# A nanobody against EngB

Our target is EngB, a probable GTP-binding protein from Mesoaciditogaceae. The site spans two helices and nearby loops.

Target sequence: MVSMMFVKKVELDVDAHRPEAFPEPLEGEIIFAGRSNVGKSSLLNAVFGKEMARTSSEPGKTRSLLFFKVNDLYYFIDFPGYGYAKTSKVERMKWQSLIDAYFSAKRQINAIVLLIDSRIPDQRSDLEAFDFFKNMGDVLLVLTKTDKLKNAEIEKKIKIVEKDFWGARKILPVSVLRKDGLKDLDGALEEFLKS

Starting nanobody: DVQLQESGGGLVQAGGSLRLSCAASGSVDNLLAMGWWRQAPGKEREFVARIINLVYIKLADSVKGRFTISIDSAENTLALQMNRLKPEDTAVYYCFAATFTVYWGQGTQVTVSS

Computed backbone of the complex, before any changes:
């Protein structure tokens, strides 16, 4: 039997710039988060099997939560990127306010997928985001851009991440470009939604 | 900023009970979650329990049926009732409180003797 992709159907349901636009909860939700330019949109498109999430060359541009309805039963939620150094204090506060509103909205959070650039896995903004997210739900760490590293380097980076990001439920190296790790990611997403 | 004051740790015999408390003060109006992690000697730190939005409770599988978490929202005081304690529950217990920023207590030692 050929292993199947978990995502059979996907549509962008809501582009929420304000909390009042958040859709009613479904059977479960997975959050996708990470620094601006970590490759989150590319990862989402790979998980969806089609071009749904836009990539952007301008960091910090997304100021909304994108609610992708998956298999008519779940939301995969694309969070705005964090950690762009040129972001104004006002824009940072808006980002924080929207994220706070999501977590205040009494939603079932099955997992939080936190994307970390495998080349620089110990950035302070990632550690701070992880500390927050691990206390809000189960965190799956996805090490992106592993195509930029040799296999021995990847193993080294995983050891750093295991130490610095203690409490993560799972750590997966992924390369969208090489299509490495995507099957494992797909299986993990299904597993979190069933639990 | 949020400040956390933990209390209630100590030494107890196996089968006994302890109640941990964690009082949050300071900028507490926007707290999203409070909870506990623990670290046993020589082991990785592990999740114990949390409350999100004062209503959504999650307990680690290892403590379900034995531990109860609750919060007094008027005083922003978190409690962890620990019953039928086992030597394996011996650890430093860390309270946390989260807005977007996560605040940690200093930890309180729980020791369960056999």
């Amino acid at each position: 039997m050929v292993s199947m992709m978990f995502v059979k159907k996907v549509e962008l349901d809501v582009d929420a710039h304000r909390p009042e636009a958040f859709p009613e909860p479904l059977e479960g939700e997975i959050i996708f988060a990470g620094r601006s330019n970590v490759g989150k949109s590319s990862l989402l498109n790979a998980v969806f099997g089609k071009e749904m999430a836009r990539t952007s060359s301008e960091p910090g541009k997304t100021r909304s939560l994108l609610f992708f309805k998956v298999n008519d039963l779940y939301y995969f939620i694309d969070f705005p990127g964090y950690g762009y150094a040129k972001t104004s204090k006002v824009e940072r506060m808006k980002w924080q306010s929207l994220i706070d509103a999501y977590f205040s909205a009494k939603r079932q959070i099955n997992a939080i997928v936190l994307l970390i650039d495998s080349r620089i896995p110990d950035q302070r903004s990632d550690l701070e985001a992880f500390d927050f997210f691990k206390n809000m739900g189960d965190v799956l760490l996805v090490l992106t851009k592993t195509d930029k590293l040799k296999n021995a380097e990847i193993e080294k980076k995983i050891k750093i991440v295991e130490k610095d990001f203690w409490g993560a439920r799972k750590i997966l190296p992924v390369s969208v470009l090489r299509k490495d790790g995507l099957k494992d990611l797909d299986g993990a997403l299904e597993e979190f939604l069933k639990s | 900023d949020v400040q956390l004051q933990e209390s209630g740790g100590g030494l107890v015999q196996a089968g006994g009970s302890l109640r941990l408390s964690c009082a949050a003060s300071g900028s507490v109006d926007n707290l999203l979650a409070m909870g506990w992690w623990r670290q046993a000697p020589g082991k990785e730190r592990e999740f114990v329990a949390r409350i999100i939005n004062l209503v959504y409770i999650k307990l680690a599988d290892s403590v379900k049926g034995r531990f109860t978490i609750s919060i007094d929202s008027a005083e922003n005081t978190l409690a962890l009732q620990m019953n039928r304690l086992k030597p394996e529950d011996t650890a430093v217990y860390y309270c946390f409180a989260a807005t977007f920023t996560v605040y940690w207590g200093q930890g309180t030692q729980v020791t369960v003797s056999s």

Numbering runs sequentially along each chain, not by an antibody scheme. One target helix carries Gln96, Asp100 and Phe103, and the other Asp131, Phe132 and Met136. The nanobody meets them with its binding loops, CDR1 to CDR3, while its framework rests against target Trp166. All structures and binding effects here are computed, not measured.

## CDR2 and CDR3 across the site

Trial 1 changes binder Arg50 to Pro, Ala98 to Gly and Phe100 to Leu. Arg50 lies against target Met136 and Gly137, Ala98 has no steady contact, and Phe100 touches target Gln96, Ile99, Asp100 and Phe132. The predicted loss is large. No reliable pose emerges, so contacts cannot explain it.

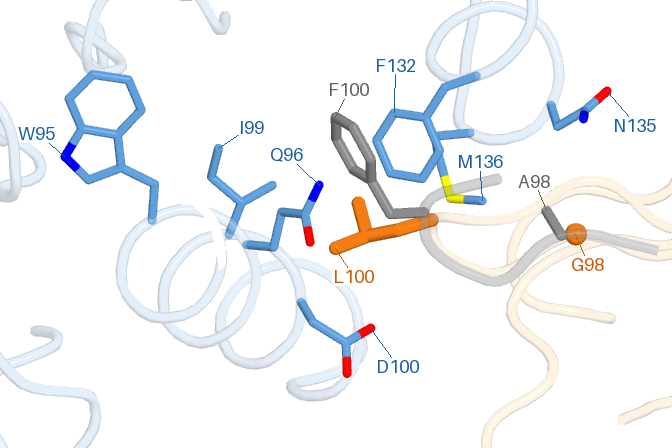
Binder Phe100 to Leu and Ala98 to Gly, with old side chains gray, new ones orange, and target residues including Ile99 and Phe132 blue. The close-ups each come from a single predicted structure, whose polar contacts are dashed; the text goes by what most predictions agree on, which may be fewer bonds.

Trial 2 combines Phe100 to Leu with Phe96 to Leu and Val102 to Ala. Binder Phe96 touches target Asn135, and Val102 touches target Asp131. Computed binding goes down. The pose is uncertain, but all three side chains shrink, which may cost packing.

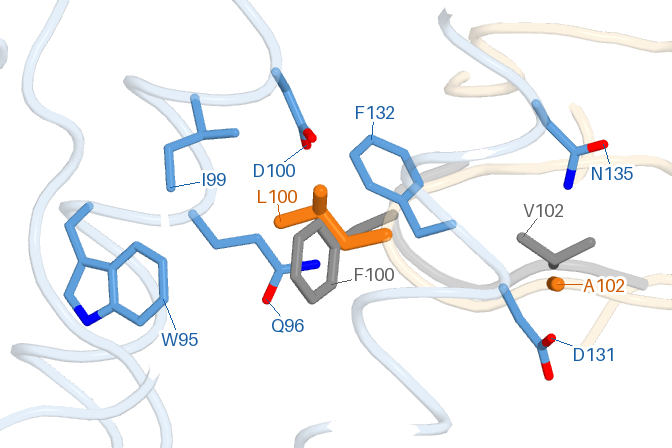
Binder Phe100 to Leu and Val102 to Ala, near target Asp131 and Phe132.

Trial 3 changes binder Val55, which grazes target Lys106, to Asp. It comes out far ahead in the prediction and becomes the best design so far. Asp55 forms a salt bridge with that lysine, and binder Arg50 and Tyr56 gain hydrogen bonds to the target backbone at Asn135 and Arg107. Pairing opposite charges probably anchors CDR2.

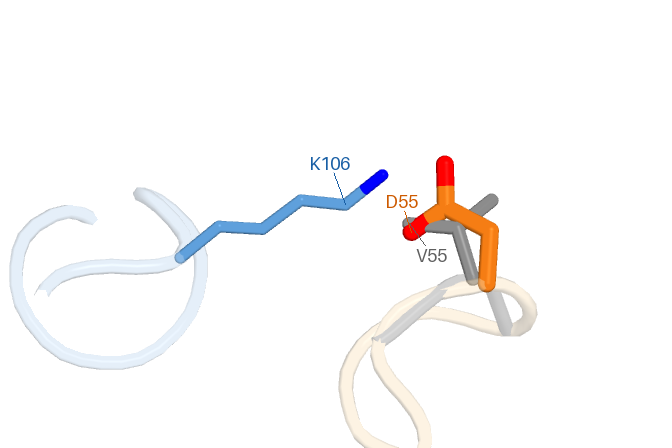
Binder Val55 to Asp beside target Lys106, with the old binder laid onto the new pose.

## CDR1 and CDR2 at the helices

Trial 4 changes binder Leu32 to Ile, Asn53 to Gly and Tyr56 to Asn. Leu32 sits against target Asp100, Phe132 and Met136, Asn53 against target Ser104, and Tyr56 against target Lys106 and Arg107. Predicted affinity is lower. Ile32 misses the methionine, Gly53 has no steady partner, and Asn56 makes only glancing contacts. Any of these could contribute.

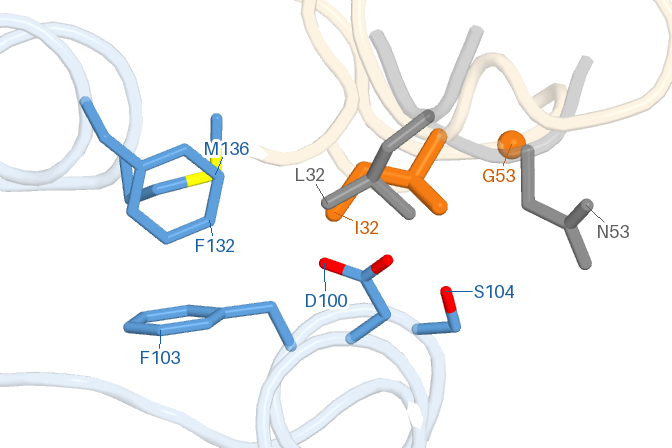
Binder Leu32 to Ile and Asn53 to Gly, near target Ser104 and Met136.

Trial 5 makes the substitutions Leu32 to Phe, Asn53 to Tyr and Ile52 to Leu, the isoleucine being another contact for target Met136. Computed binding falls sharply. There is no dependable pose to inspect, though two added rings may crowd the interface.

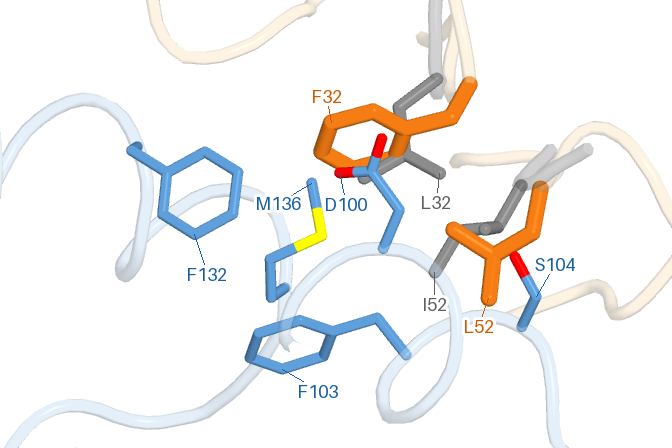
Binder Leu32 to Phe and Ile52 to Leu, near target Phe103, Phe132 and Met136.

Trial 6 changes only binder Leu32, which spans both helices, to Thr. The design comes out far behind in the prediction. Thr32 merely brushes target Asp100, Ser104 and Met136, and no longer reaches Phe132. A short, polar side chain apparently cannot fill this largely hydrophobic spot.

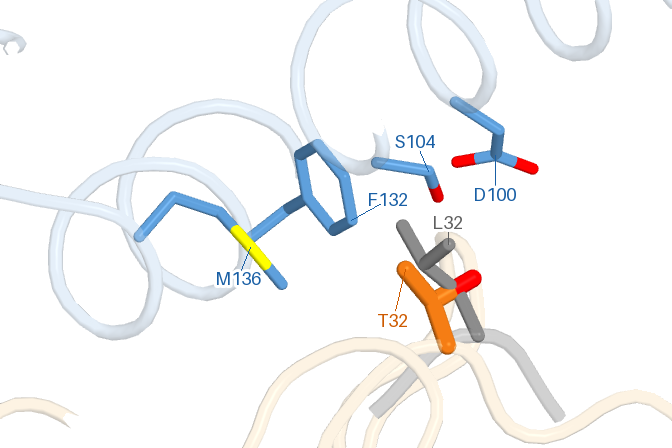
Binder Leu32 to Thr, among target Asp100, Phe132 and Met136.

## The charged rim and the Phe132 helix

Trial 7 changes binder Asn30 to Lys, Lys58 to Arg and Thr101 to Pro, all positions without steady target contact. The result is a predicted gain, and all three are carried forward. Arg58 forms a salt bridge with target Asp138, Pro101 rests on target Glu128, and Lys30 grazes target Met93. Arginine's reach or proline's rigidity may help, but the trial does not separate them.

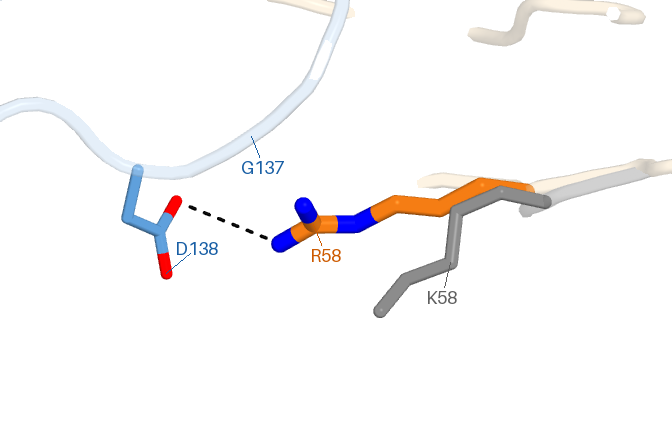
Binder Lys58 to Arg, beside target Gly137 and Asp138.

In trial 8, we have Arg50 to Gly, Asp55 to Leu and Val102 to Pro. These binder residues respectively engage the target's Asn135 backbone, its Lys106, and its Asp131 and Phe132. Predicted affinity is much lower. The nanobody finds no convincing placement, plausibly in part because a hydrogen bond donor and a charge pair are removed together.

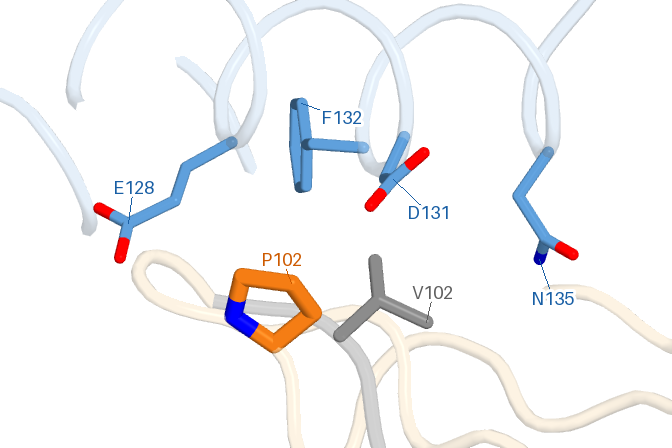
Binder Val102 to Pro, near target Asp131 and Phe132.

Trial 9 revisits two of those contacts with Asp55 to Glu and Val102 to Trp, and adds Ala98 to Leu. The alanine lightly touches target Phe132 and Met136. A large predicted loss follows, with no trustworthy pose. Glutamate keeps the charge, so its extra length or the added CDR3 bulk may be responsible.

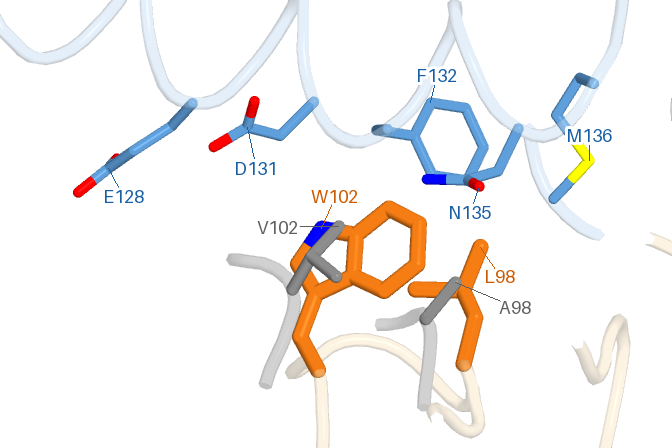
Binder Val102 to Trp and Ala98 to Leu, near target Asp131, Phe132 and Met136.

## Between the helices

Trial 10 changes binder Leu32 to Tyr, Phe100 to Gln and Val102 to Thr. Leu32 and Val102 share target Phe132, while Phe100 by now lies against target Trp95, Gln96, Glu128 and Ala129. Computed binding goes down steeply. Tyr32 and Gln100 make hydrogen bonds to target Asp100 and Gln96, but Thr102 makes only faint contact. The new bonds probably fail to repay the lost hydrophobic packing in CDR3.

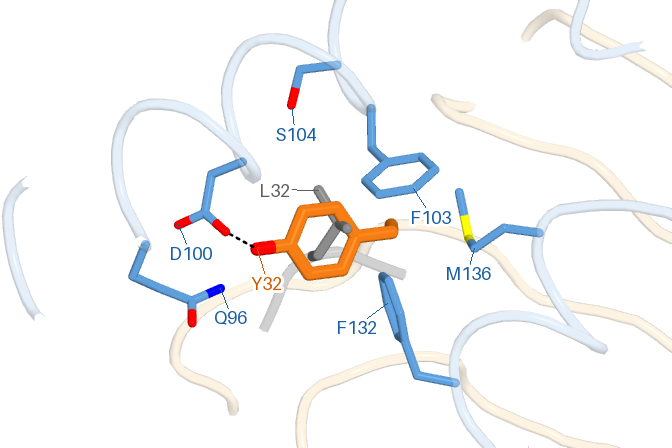
Binder Leu32 to Tyr, among target Asp100, Phe103, Phe132 and Met136.

Trial 11 changes Leu32 to Lys and Val102 to Arg, both on target Phe132, along with Arg58 to Asn, at the bridge to target Asp138. This lands far behind in the prediction. No pose is reliable, but burying charges is generally costly, and asparagine cannot keep a salt bridge.

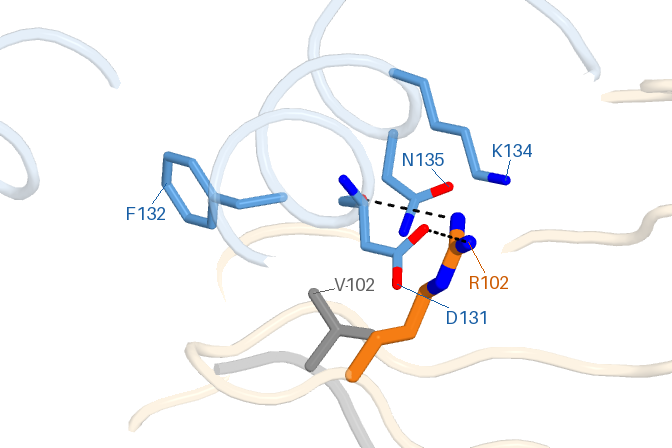
Binder Val102 to Arg, near target Asp131, Phe132 and Lys134.

## Along the Phe103 helix

Trial 12 changes binder Asn53, now just brushing target Ser104, to Leu. Predicted affinity is lower. Leucine settles against the serine, but binder Ile52 loses target Phe103 and binder Arg58 loses its salt bridge. The local contact seems to come at the expense of the surrounding loop.

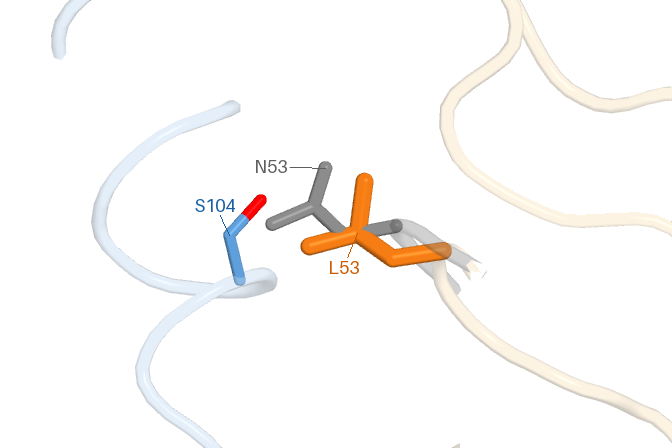
Binder Asn53 to Leu, beside target Ser104.

Trial 13 changes binder Ile52, resting on target Phe103, to Leu. Computed binding goes down. Leu52 only skims target Phe103 and Met136, and binder Tyr56 loses its hold on target Lys106 and Arg107. The two side chains are the same size, so their branching probably matters.

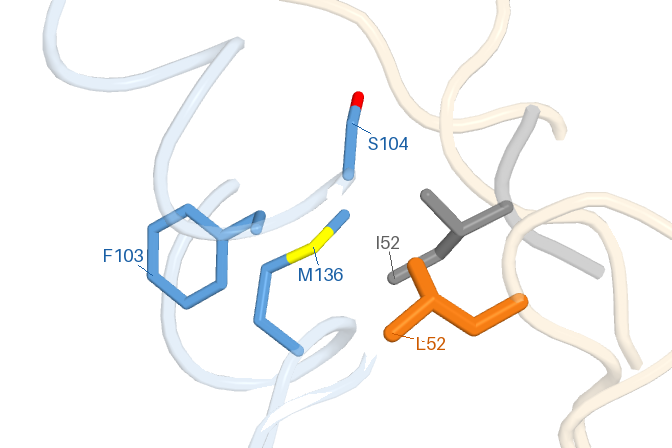
Binder Ile52 to Leu, near target Phe103 and Met136.

Trial 14 changes binder Leu31 to Ile, Tyr56 to Asn and Phe100 to Trp. Leu31 has no steady contact, Tyr56 holds target Lys106 and Arg107, and Phe100 touches target Trp95, Gln96, Glu128 and Ala129. Predicted affinity is higher, making this the best design so far. Trp100 contacts target Trp95, Gln96 and Phe132 and hydrogen bonds to target Asp100. Asn56 bonds to the backbone of target Phe103, while Ile31 has no steady partner. Tryptophan may help by adding a hydrogen bond while keeping an aromatic face, though no substitution is isolated, and Asn56 also appears in the predicted loss of trial 4.

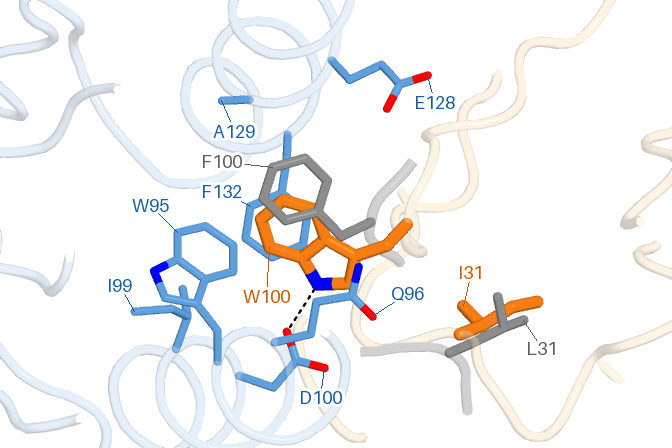
Binder Phe100 to Trp and Leu31 to Ile, with target Trp95, Gln96, Asp100 and Phe132.

Trial 15 changes binder Asn56 to Tyr, Arg58 to Ser and Trp100 to Phe, replacing partners of target Phe103, Asp138 and Asp100 respectively. It comes out behind in the prediction. Tyr56 regains its bond to the backbone of target Arg107, but Ser58 has no steady contact and Phe100 lacks tryptophan's hydrogen bond. Either loss could matter.

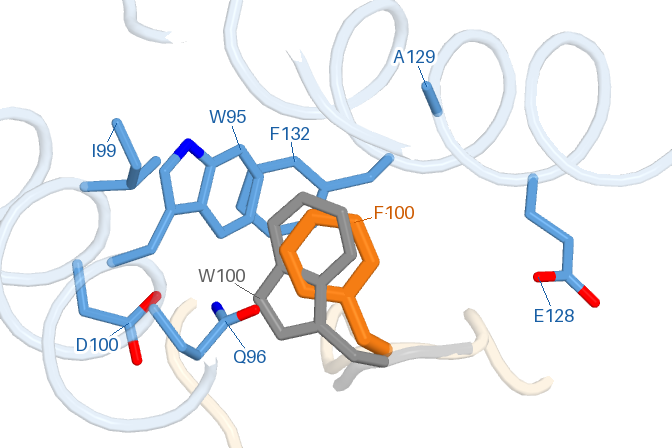
Binder Trp100 to Phe, near target Trp95, Asp100 and Phe132.

## The whole interface

The overall best design comes from trial 14. It carries Asn30 to Lys, Leu31 to Ile, Val55 to Asp, Tyr56 to Asn, Lys58 to Arg, Phe100 to Trp and Thr101 to Pro. Its predicted affinity is far above that of the start, and its interface is confidently modelled.

Final nanobody: DVQLQESGGGLVQAGGSLRLSCAASGSVDKILAMGWWRQAPGKEREFVARIINLDNIRLADSVKGRFTISIDSAENTLALQMNRLKPEDTAVYYCFAATWPVYWGQGTQVTVSS

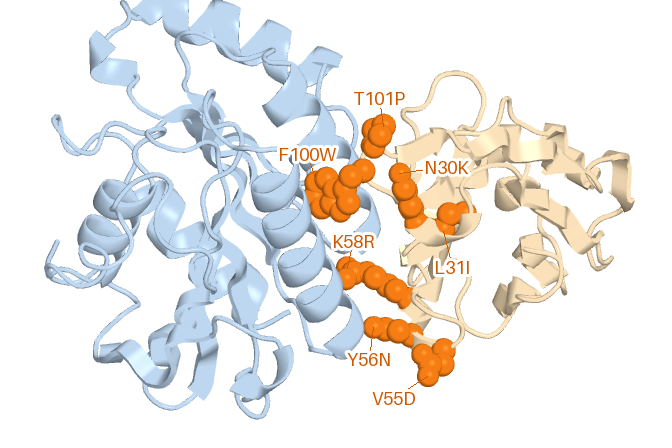
The final complex, with the target pale blue, the binder pale orange and the substituted side chains as orange spheres.

So what does EngB want? At the centre, the predictions favor closely fitted hydrophobic side chains: binder Leu32 against target Phe132 and Met136, and binder Ile52 against target Phe103. At the rim, they favor binder Asp55 opposite target Lys106. Single substitutions support all three.

From combined substitutions, they also favor an aromatic residue at binder position 100, tryptophan in the best design, a compact Val102, and Arg58 facing target Asp138. Binder Arg50 and Asn56 supply hydrogen bonds to the target backbone. Framework Trp37, Arg45 and Trp104 cover target Trp166, though they are never varied.

The predictions argue against shortening binder Leu32 to a polar residue, placing leucine at binder positions 52 or 53, and, less certainly, adding bulk at 98 and 102 or trading central packing for polar or charged groups.